Reading the interface of a minibinder for phosphopantetheine adenylyltransferase

The target is phosphopantetheine adenylyltransferase from Bacteroidota: MERIAIFPGSFDPFTIGHESVVRRALPMFDKVIIMIGFNTNKRSFFPLEKRKGWIAKVFKGESKVEVRTHEGLTVDFARSVNANYILRGLRTSADFEYERAIAQMNKKLFPEIETVFLLTMPEHTPVNSSIVRDIILHGGDASMFIPSGLDMAEFTLDHE

The starting binder is a minibinder of 93 residues: MKRDEEVLREALEEVHRQARREGTRLVFLVIMPLDSGPNIFIELFRNGTVRIHEVDREARLKLLSEESLPPEELYSNMGRIFEEGLRFFRERQ

This is the structural model for those sequences.
Amino acid sequence: MERIAIFPGSFDPFTIGHESVVRRALPMFDKVIIMIGFNTNKRSFFPLEKRKGWIAKVFKGESKVEVRTHEGLTVDFARSVNANYILRGLRTSADFEYERAIAQMNKKLFPEIETVFLLTMPEHTPVNSSIVRDIILHGGDASMFIPSGLDMAEFTLDHE
Amino acid sequence: MKRDEEVLREALEEVHRQARREGTRLVFLVIMPLDSGPNIFIELFRNGTVRIHEVDREARLKLLSEESLPPEELYSNMGRIFEEGLRFFRERQ
């Protein structure tokens, strides 16, 4: 009867919006596994090892949170760890149509899976990884969009 | 038949409208989408009110459950509240 939720994403990088979704979900689950999805055929902005390390640092001391990496379908990972929930944040109602379609597809692949959406806090609506990446690419200060336990100096670019 | 985005937007507007009439505001929302299109909403309000609604494809809210808790007990009861929402959700699968 253990409620395990998968929080999937590229987290390139992990943001205060992501952090809020996870922390607000903790009372609903026995465990939340933050699953960093990657594709070896696609270049990420930040190295996988750095992204994993940053998230682990953010949740240091939180026994209900685990960080894992996975290449492939989210439902395959969920099955492998006996998770029956996918946790997603919704920033706007515009995202819901797309996110619901994905949730329906995942349920076709793994009928025991349920997708749970949390509406993000209004102040986090504009926060997403691509905006953070864009700020960093242009030499800006993205510190207000990343979790407080991380230093902007850790966000070293590996490309132009 | 309304699109999913329209359903969510309109349902949220009604939830916020109800909260304003009661002098409170929404502080936590869980959405569990049903395969057939309606959704289960679990709504927590600053004043300690907890509501569970079924939201149909026309964004109409059908009240399934309502309770009032001391506001400071919302977080500690969230696991139980979520389990209640799951019960409604599973009954409609």

At the center of the site, the binder's first strand pairs with a target strand through backbone hydrogen bonds to Phe117 and Leu119. The binder's first helix lies against the target helix bearing Ser93, Phe96, Glu97 and Arg100. Its second helix covers target Pro27, Met28 and Val116 and reaches target Arg3, Tyr85 and Glu114.

Every structure here, and every verdict on whether binding rises, falls or holds, is computed rather than measured. Each candidate makes one substitution in the parent sequence, meaning the best design so far.

What is the expected outcome of changing binder Val30 to Glu? Probably much weaker binding. Val30 sits on the first strand and rests against target Met28, whereas the Glu candidate cannot be placed reliably on the target. A likely reason is that a carboxylate would have to shed its water to lie against this nonpolar surface. Val30 stays.

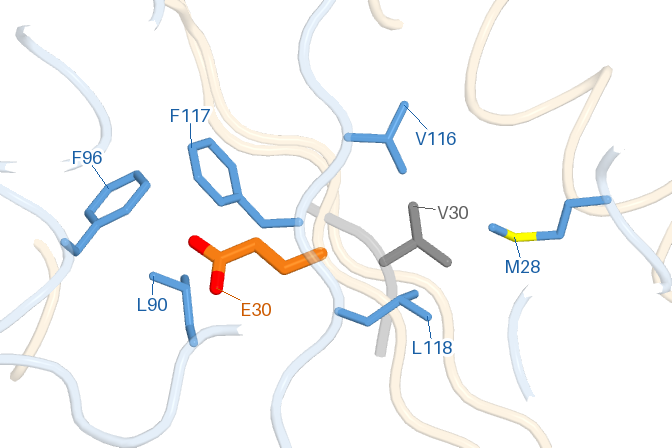
Binder Val30 (gray) to Glu (orange), overlaid on the parent pose, with target residues including Met28, Val116 and Leu118 in blue. Dashes in these pictures mark polar contacts in a single prediction; the text counts only contacts that most of the models share.

Rank binder Gln93 to Asp against the parent sequence: which binds more strongly? The parent is predicted to be far stronger. Gln93, the binder's last residue, forms a hydrogen bond with target Glu114, and with Asp there is no dependable model of the complex. Replacing a neutral amide with an acid may set two negative charges against each other.

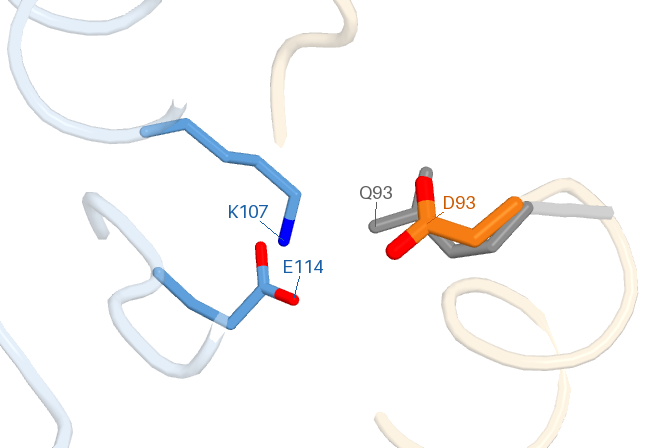
Binder Gln93 to Asp, overlaid on the parent pose beside target Lys107 and Glu114.

Is changing binder Pro33 to His expected to increase affinity? No, a large decrease is expected. Pro33, on the first strand, nestles against target Arg100 and Phe117, while the His candidate has no well-defined position on the target. The compact proline ring may fit a space too tight for imidazole, and may also help hold the local backbone in shape.

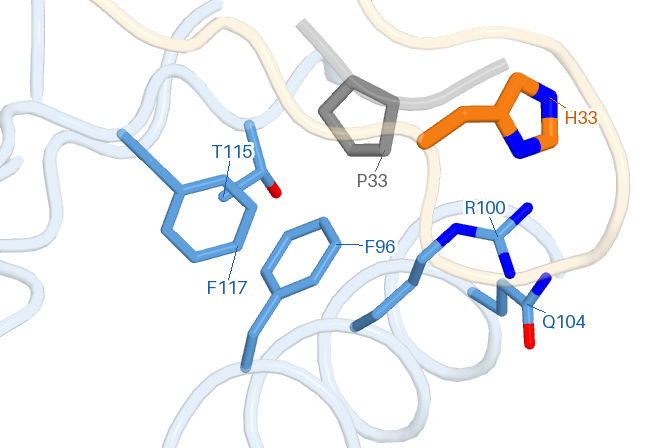
Binder Pro33 to His, overlaid on the parent pose near target Phe96, Arg100 and Phe117.

What should happen to binding when binder Phe82 changes to Asn? It probably falls sharply. From the second helix, Phe82 reaches target Arg3, Met28, Phe29 and Val116. Asn yields no convincing bound arrangement, which suggests that a small polar amide cannot stand in for a broad hydrophobic ring on this mostly nonpolar patch.

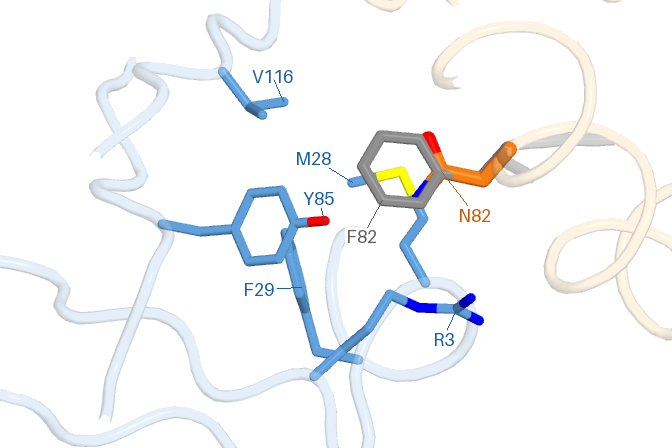
Binder Phe82 to Asn, overlaid on the parent pose among target Arg3, Met28, Phe29 and Val116.

Which binds more strongly, the candidate with Phe89 to Ser or the parent sequence? The parent, by a wide predicted margin. Binder Phe89 lies late in the second helix against target Glu114, and the placement of the Ser candidate is uncertain. That contact alone does not explain so large a drop.

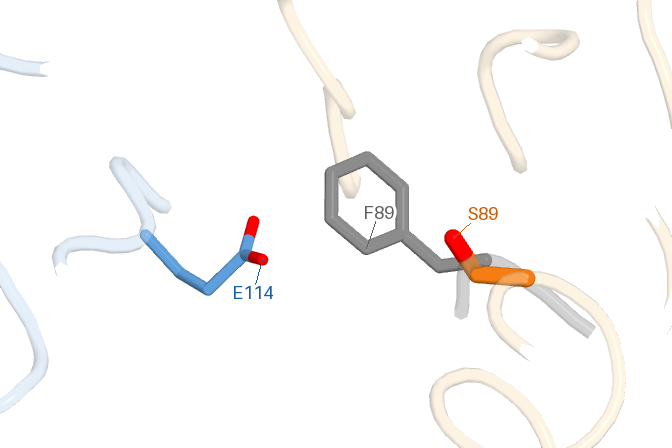
Binder Phe89 to Ser beside target Glu114.

Should changing binder Phe28 to Glu raise affinity? Yes, a large increase is expected. On the first strand, Phe28 touches target Arg24, Met28 and Leu118. Glu gives up Met28 but still lies against Arg24 and Leu118, and it adds a salt bridge to Arg24, plausibly the source of the gain. Elsewhere, binder Ile31 gains packing against target Phe117, and binder Gly79 gains a backbone hydrogen bond with target Pro27. This candidate becomes the parent sequence.

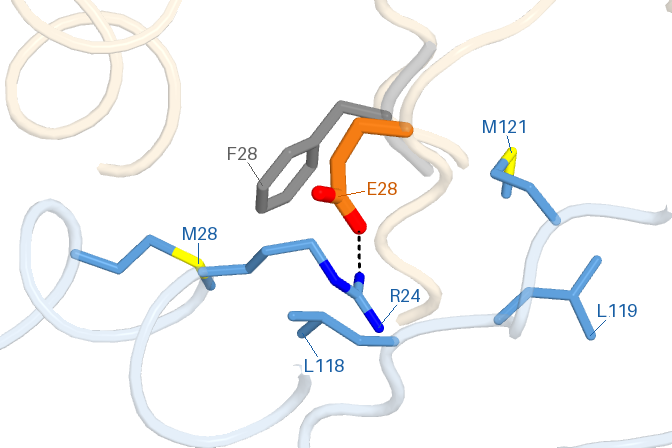
Binder Phe28 to Glu near target Arg24, Met28 and Leu118.

What is the expected effect of binder Asn39 to Glu? Probably a severe loss of binding. Asn39, on the second strand, leans on target Phe96, and the Glu candidate finds no reliable placement. A neutral amide is presumably easier to accommodate beside that aromatic ring than a longer, charged side chain, even with target Arg100 nearby.

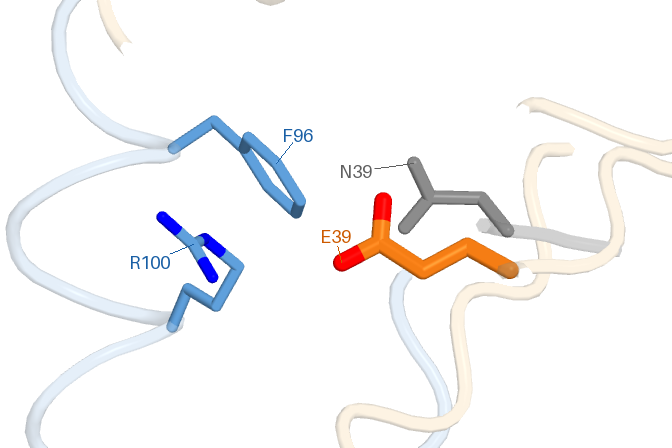
Binder Asn39 to Glu beside target Phe96 and Arg100.

Rank binder Gly79 to Phe against the parent sequence: which holds the target more tightly? The parent is computed to bind far better. Gly79 brings the second helix close enough for a backbone hydrogen bond with target Pro27. With Phe, the complex is no longer modelled with confidence, perhaps because so close an approach leaves no room for a ring.

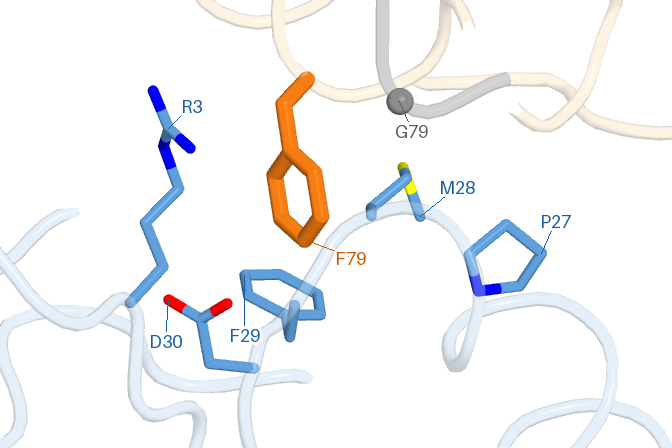
Binder Gly79 to Phe near target Pro27, Met28 and Phe29.

Is binder Glu28 to Lys expected to increase affinity? No, a steep decrease is expected. The salt bridge to target Arg24 disappears, and the binder adopts a different pose in which Lys28 lies against target Ala103 and Phe117. Taken together, Phe, Glu and Lys suggest that charge matters here: a neutral ring can sit by Arg24, an acid pairs with it, and a base is repelled. Glu28 stays.

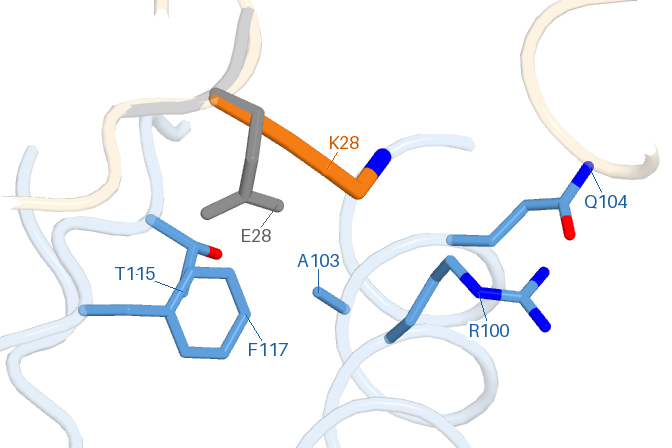
Binder Glu28 to Lys, with the parent overlaid on the new pose near target Arg100, Ala103 and Phe117.

How is binding expected to respond to binder Leu29 to Phe? Probably with a large decline. Leu29 belongs to the paired strand, both packing against target Leu119 and sharing a backbone hydrogen bond with it. The Phe candidate gives no trustworthy complex. Both side chains are hydrophobic, so shape is the likelier problem, with the wider, rigid ring perhaps keeping the strands apart.

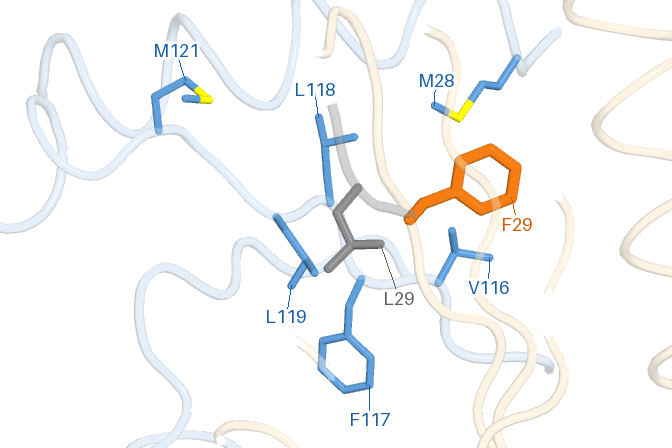
Binder Leu29 to Phe alongside target Phe117, Leu118 and Leu119.

Between binder Glu83 to Tyr and the parent sequence, which binds more strongly? The parent appears much stronger in the prediction. Glu83, on the second helix, forms a salt bridge with target Arg3, which Tyr only grazes. Packing is also lost between binder Phe82 and target Arg3, and between binder Asp4 and target Arg100. The acid may both attract Arg3 and hold it against the binder.

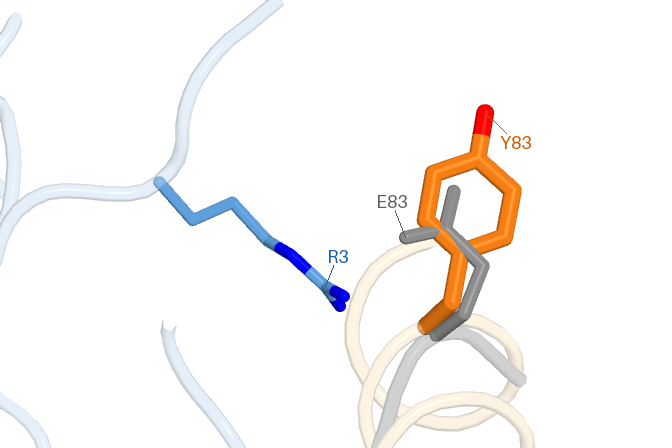
Binder Glu83 to Tyr beside target Arg3.

Is binder Phe82 to Val likely to raise affinity? No, a large decrease is expected. Val keeps target Met28 but no longer reaches target Arg3, Phe29 or Val116. Binder Tyr75 and Leu86 pick up contacts with target Pro27 and Glu114, respectively. However, binder Glu28 stops packing against target Arg24, and the hydrogen bonds from binder Gly79 and Arg90 to target Pro27 and Tyr85 are lost. Read alongside Asn, this suggests that the position needs reach as well as hydrophobicity.

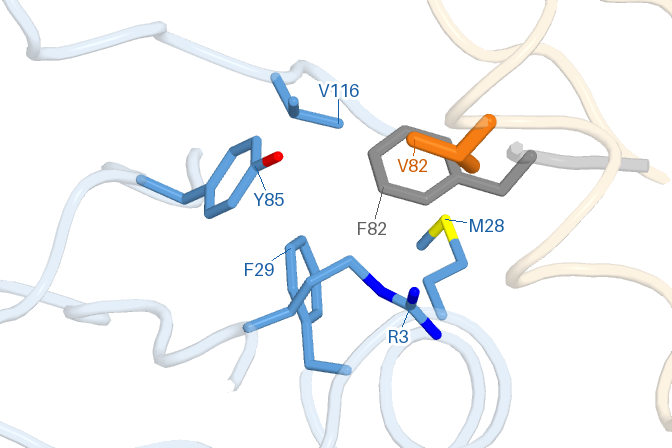
Binder Phe82 to Val among target Arg3, Met28, Phe29 and Val116.

What is the expected outcome of binder Ile31 to Val? Probably improved binding. This first-strand residue keeps its packing against target Phe96 and its backbone hydrogen bond with target Phe117, although it no longer packs against Phe117. Binder Asp35 meanwhile comes into contact with target Lys107. Val retains the branching that suits a strand, and its smaller size may let the surfaces settle together, but the contacts do not establish the cause. Val31 joins Glu28 in the parent sequence.

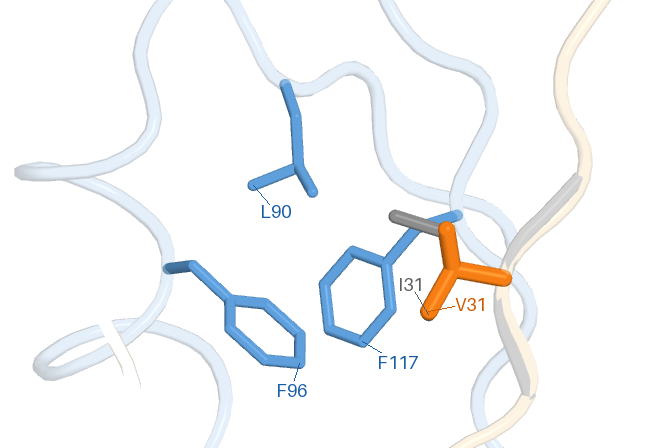
Binder Ile31 to Val near target Leu90, Phe96 and Phe117.

Rank binder Arg3 to Ser against the parent sequence: which binds more strongly? Neither, as their predicted binding is about equal. In the binder's opening loop, Arg3 lies along target Glu97 and forms a salt bridge with it, while Ser scarcely reaches it. An ion pair near a chain end may be worth little when water can satisfy both charges. The parent keeps Arg3.

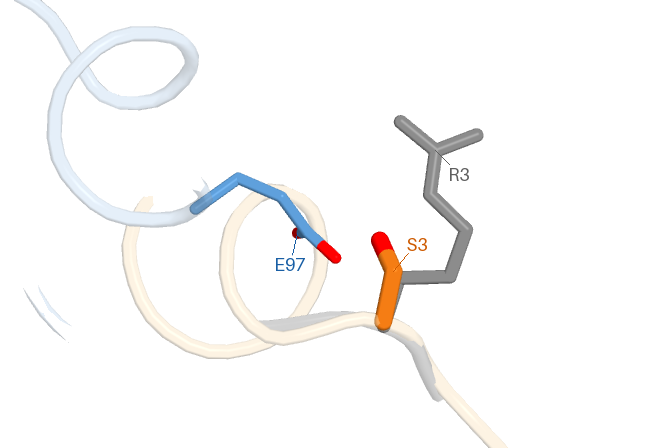
Binder Arg3 to Ser beside target Glu97.

Is binder Phe89 to Gly expected to increase affinity? No, essentially no change is expected. Gly makes no lasting contact with the target, and target Glu114 loses both the ring and its hydrogen bond from binder Gln93. Binder Asp4 and Glu5 gain hydrogen bonds involving the backbone with target Glu97, although Asp4 also brings a like charge close to it. The ring thus seems dispensable in this parent, and the contacts do not explain why Ser fares so poorly in the starting one. The substitution is not carried forward.

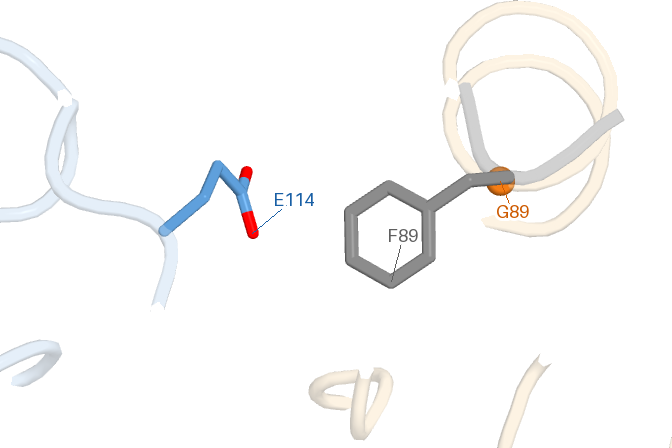
Binder Phe89 to Gly beside target Glu114.

The best design overall combines Phe28 to Glu with Ile31 to Val. Its interface is modelled with confidence, and it is predicted to bind far better than the starting binder.

Its sequence is: MKRDEEVLREALEEVHRQARREGTRLVELVVMPLDSGPNIFIELFRNGTVRIHEVDREARLKLLSEESLPPEELYSNMGRIFEEGLRFFRERQ

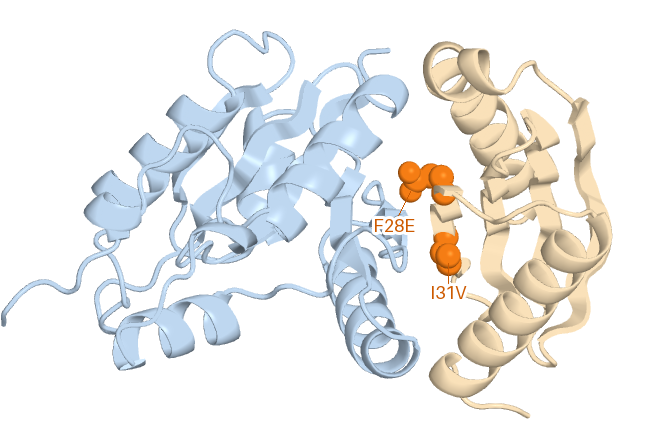
The whole final complex, with the target in pale blue, the binder in pale orange and the substituted side chains, Glu28 and Val31, as orange spheres.

Against this target, the predictions favor a binder strand that pairs with target Phe117 and Leu119 and carries modestly sized nonpolar side chains: Leu29, Val30, Val31 and Pro33. On the binder's second helix, they favor the large aromatic Phe82 over the patch around target Met28, and the tiny Gly79 next to target Pro27. Acids are preferred at binder positions 28 and 83, where they pair with target Arg24 and Arg3. The binder's own Arg3 and Phe89 appear to matter less in the final design, though Ser at 89 is disfavored in the starting sequence.

The predictions argue against adding acids indiscriminately, since binder position 30 does better with a nonpolar residue and positions 39 and 93 with neutral amides. They also discourage extra bulk at binder positions 29, 33 and 79, a smaller side chain at 82, loss of the acid at 83, and a positive charge facing target Arg24.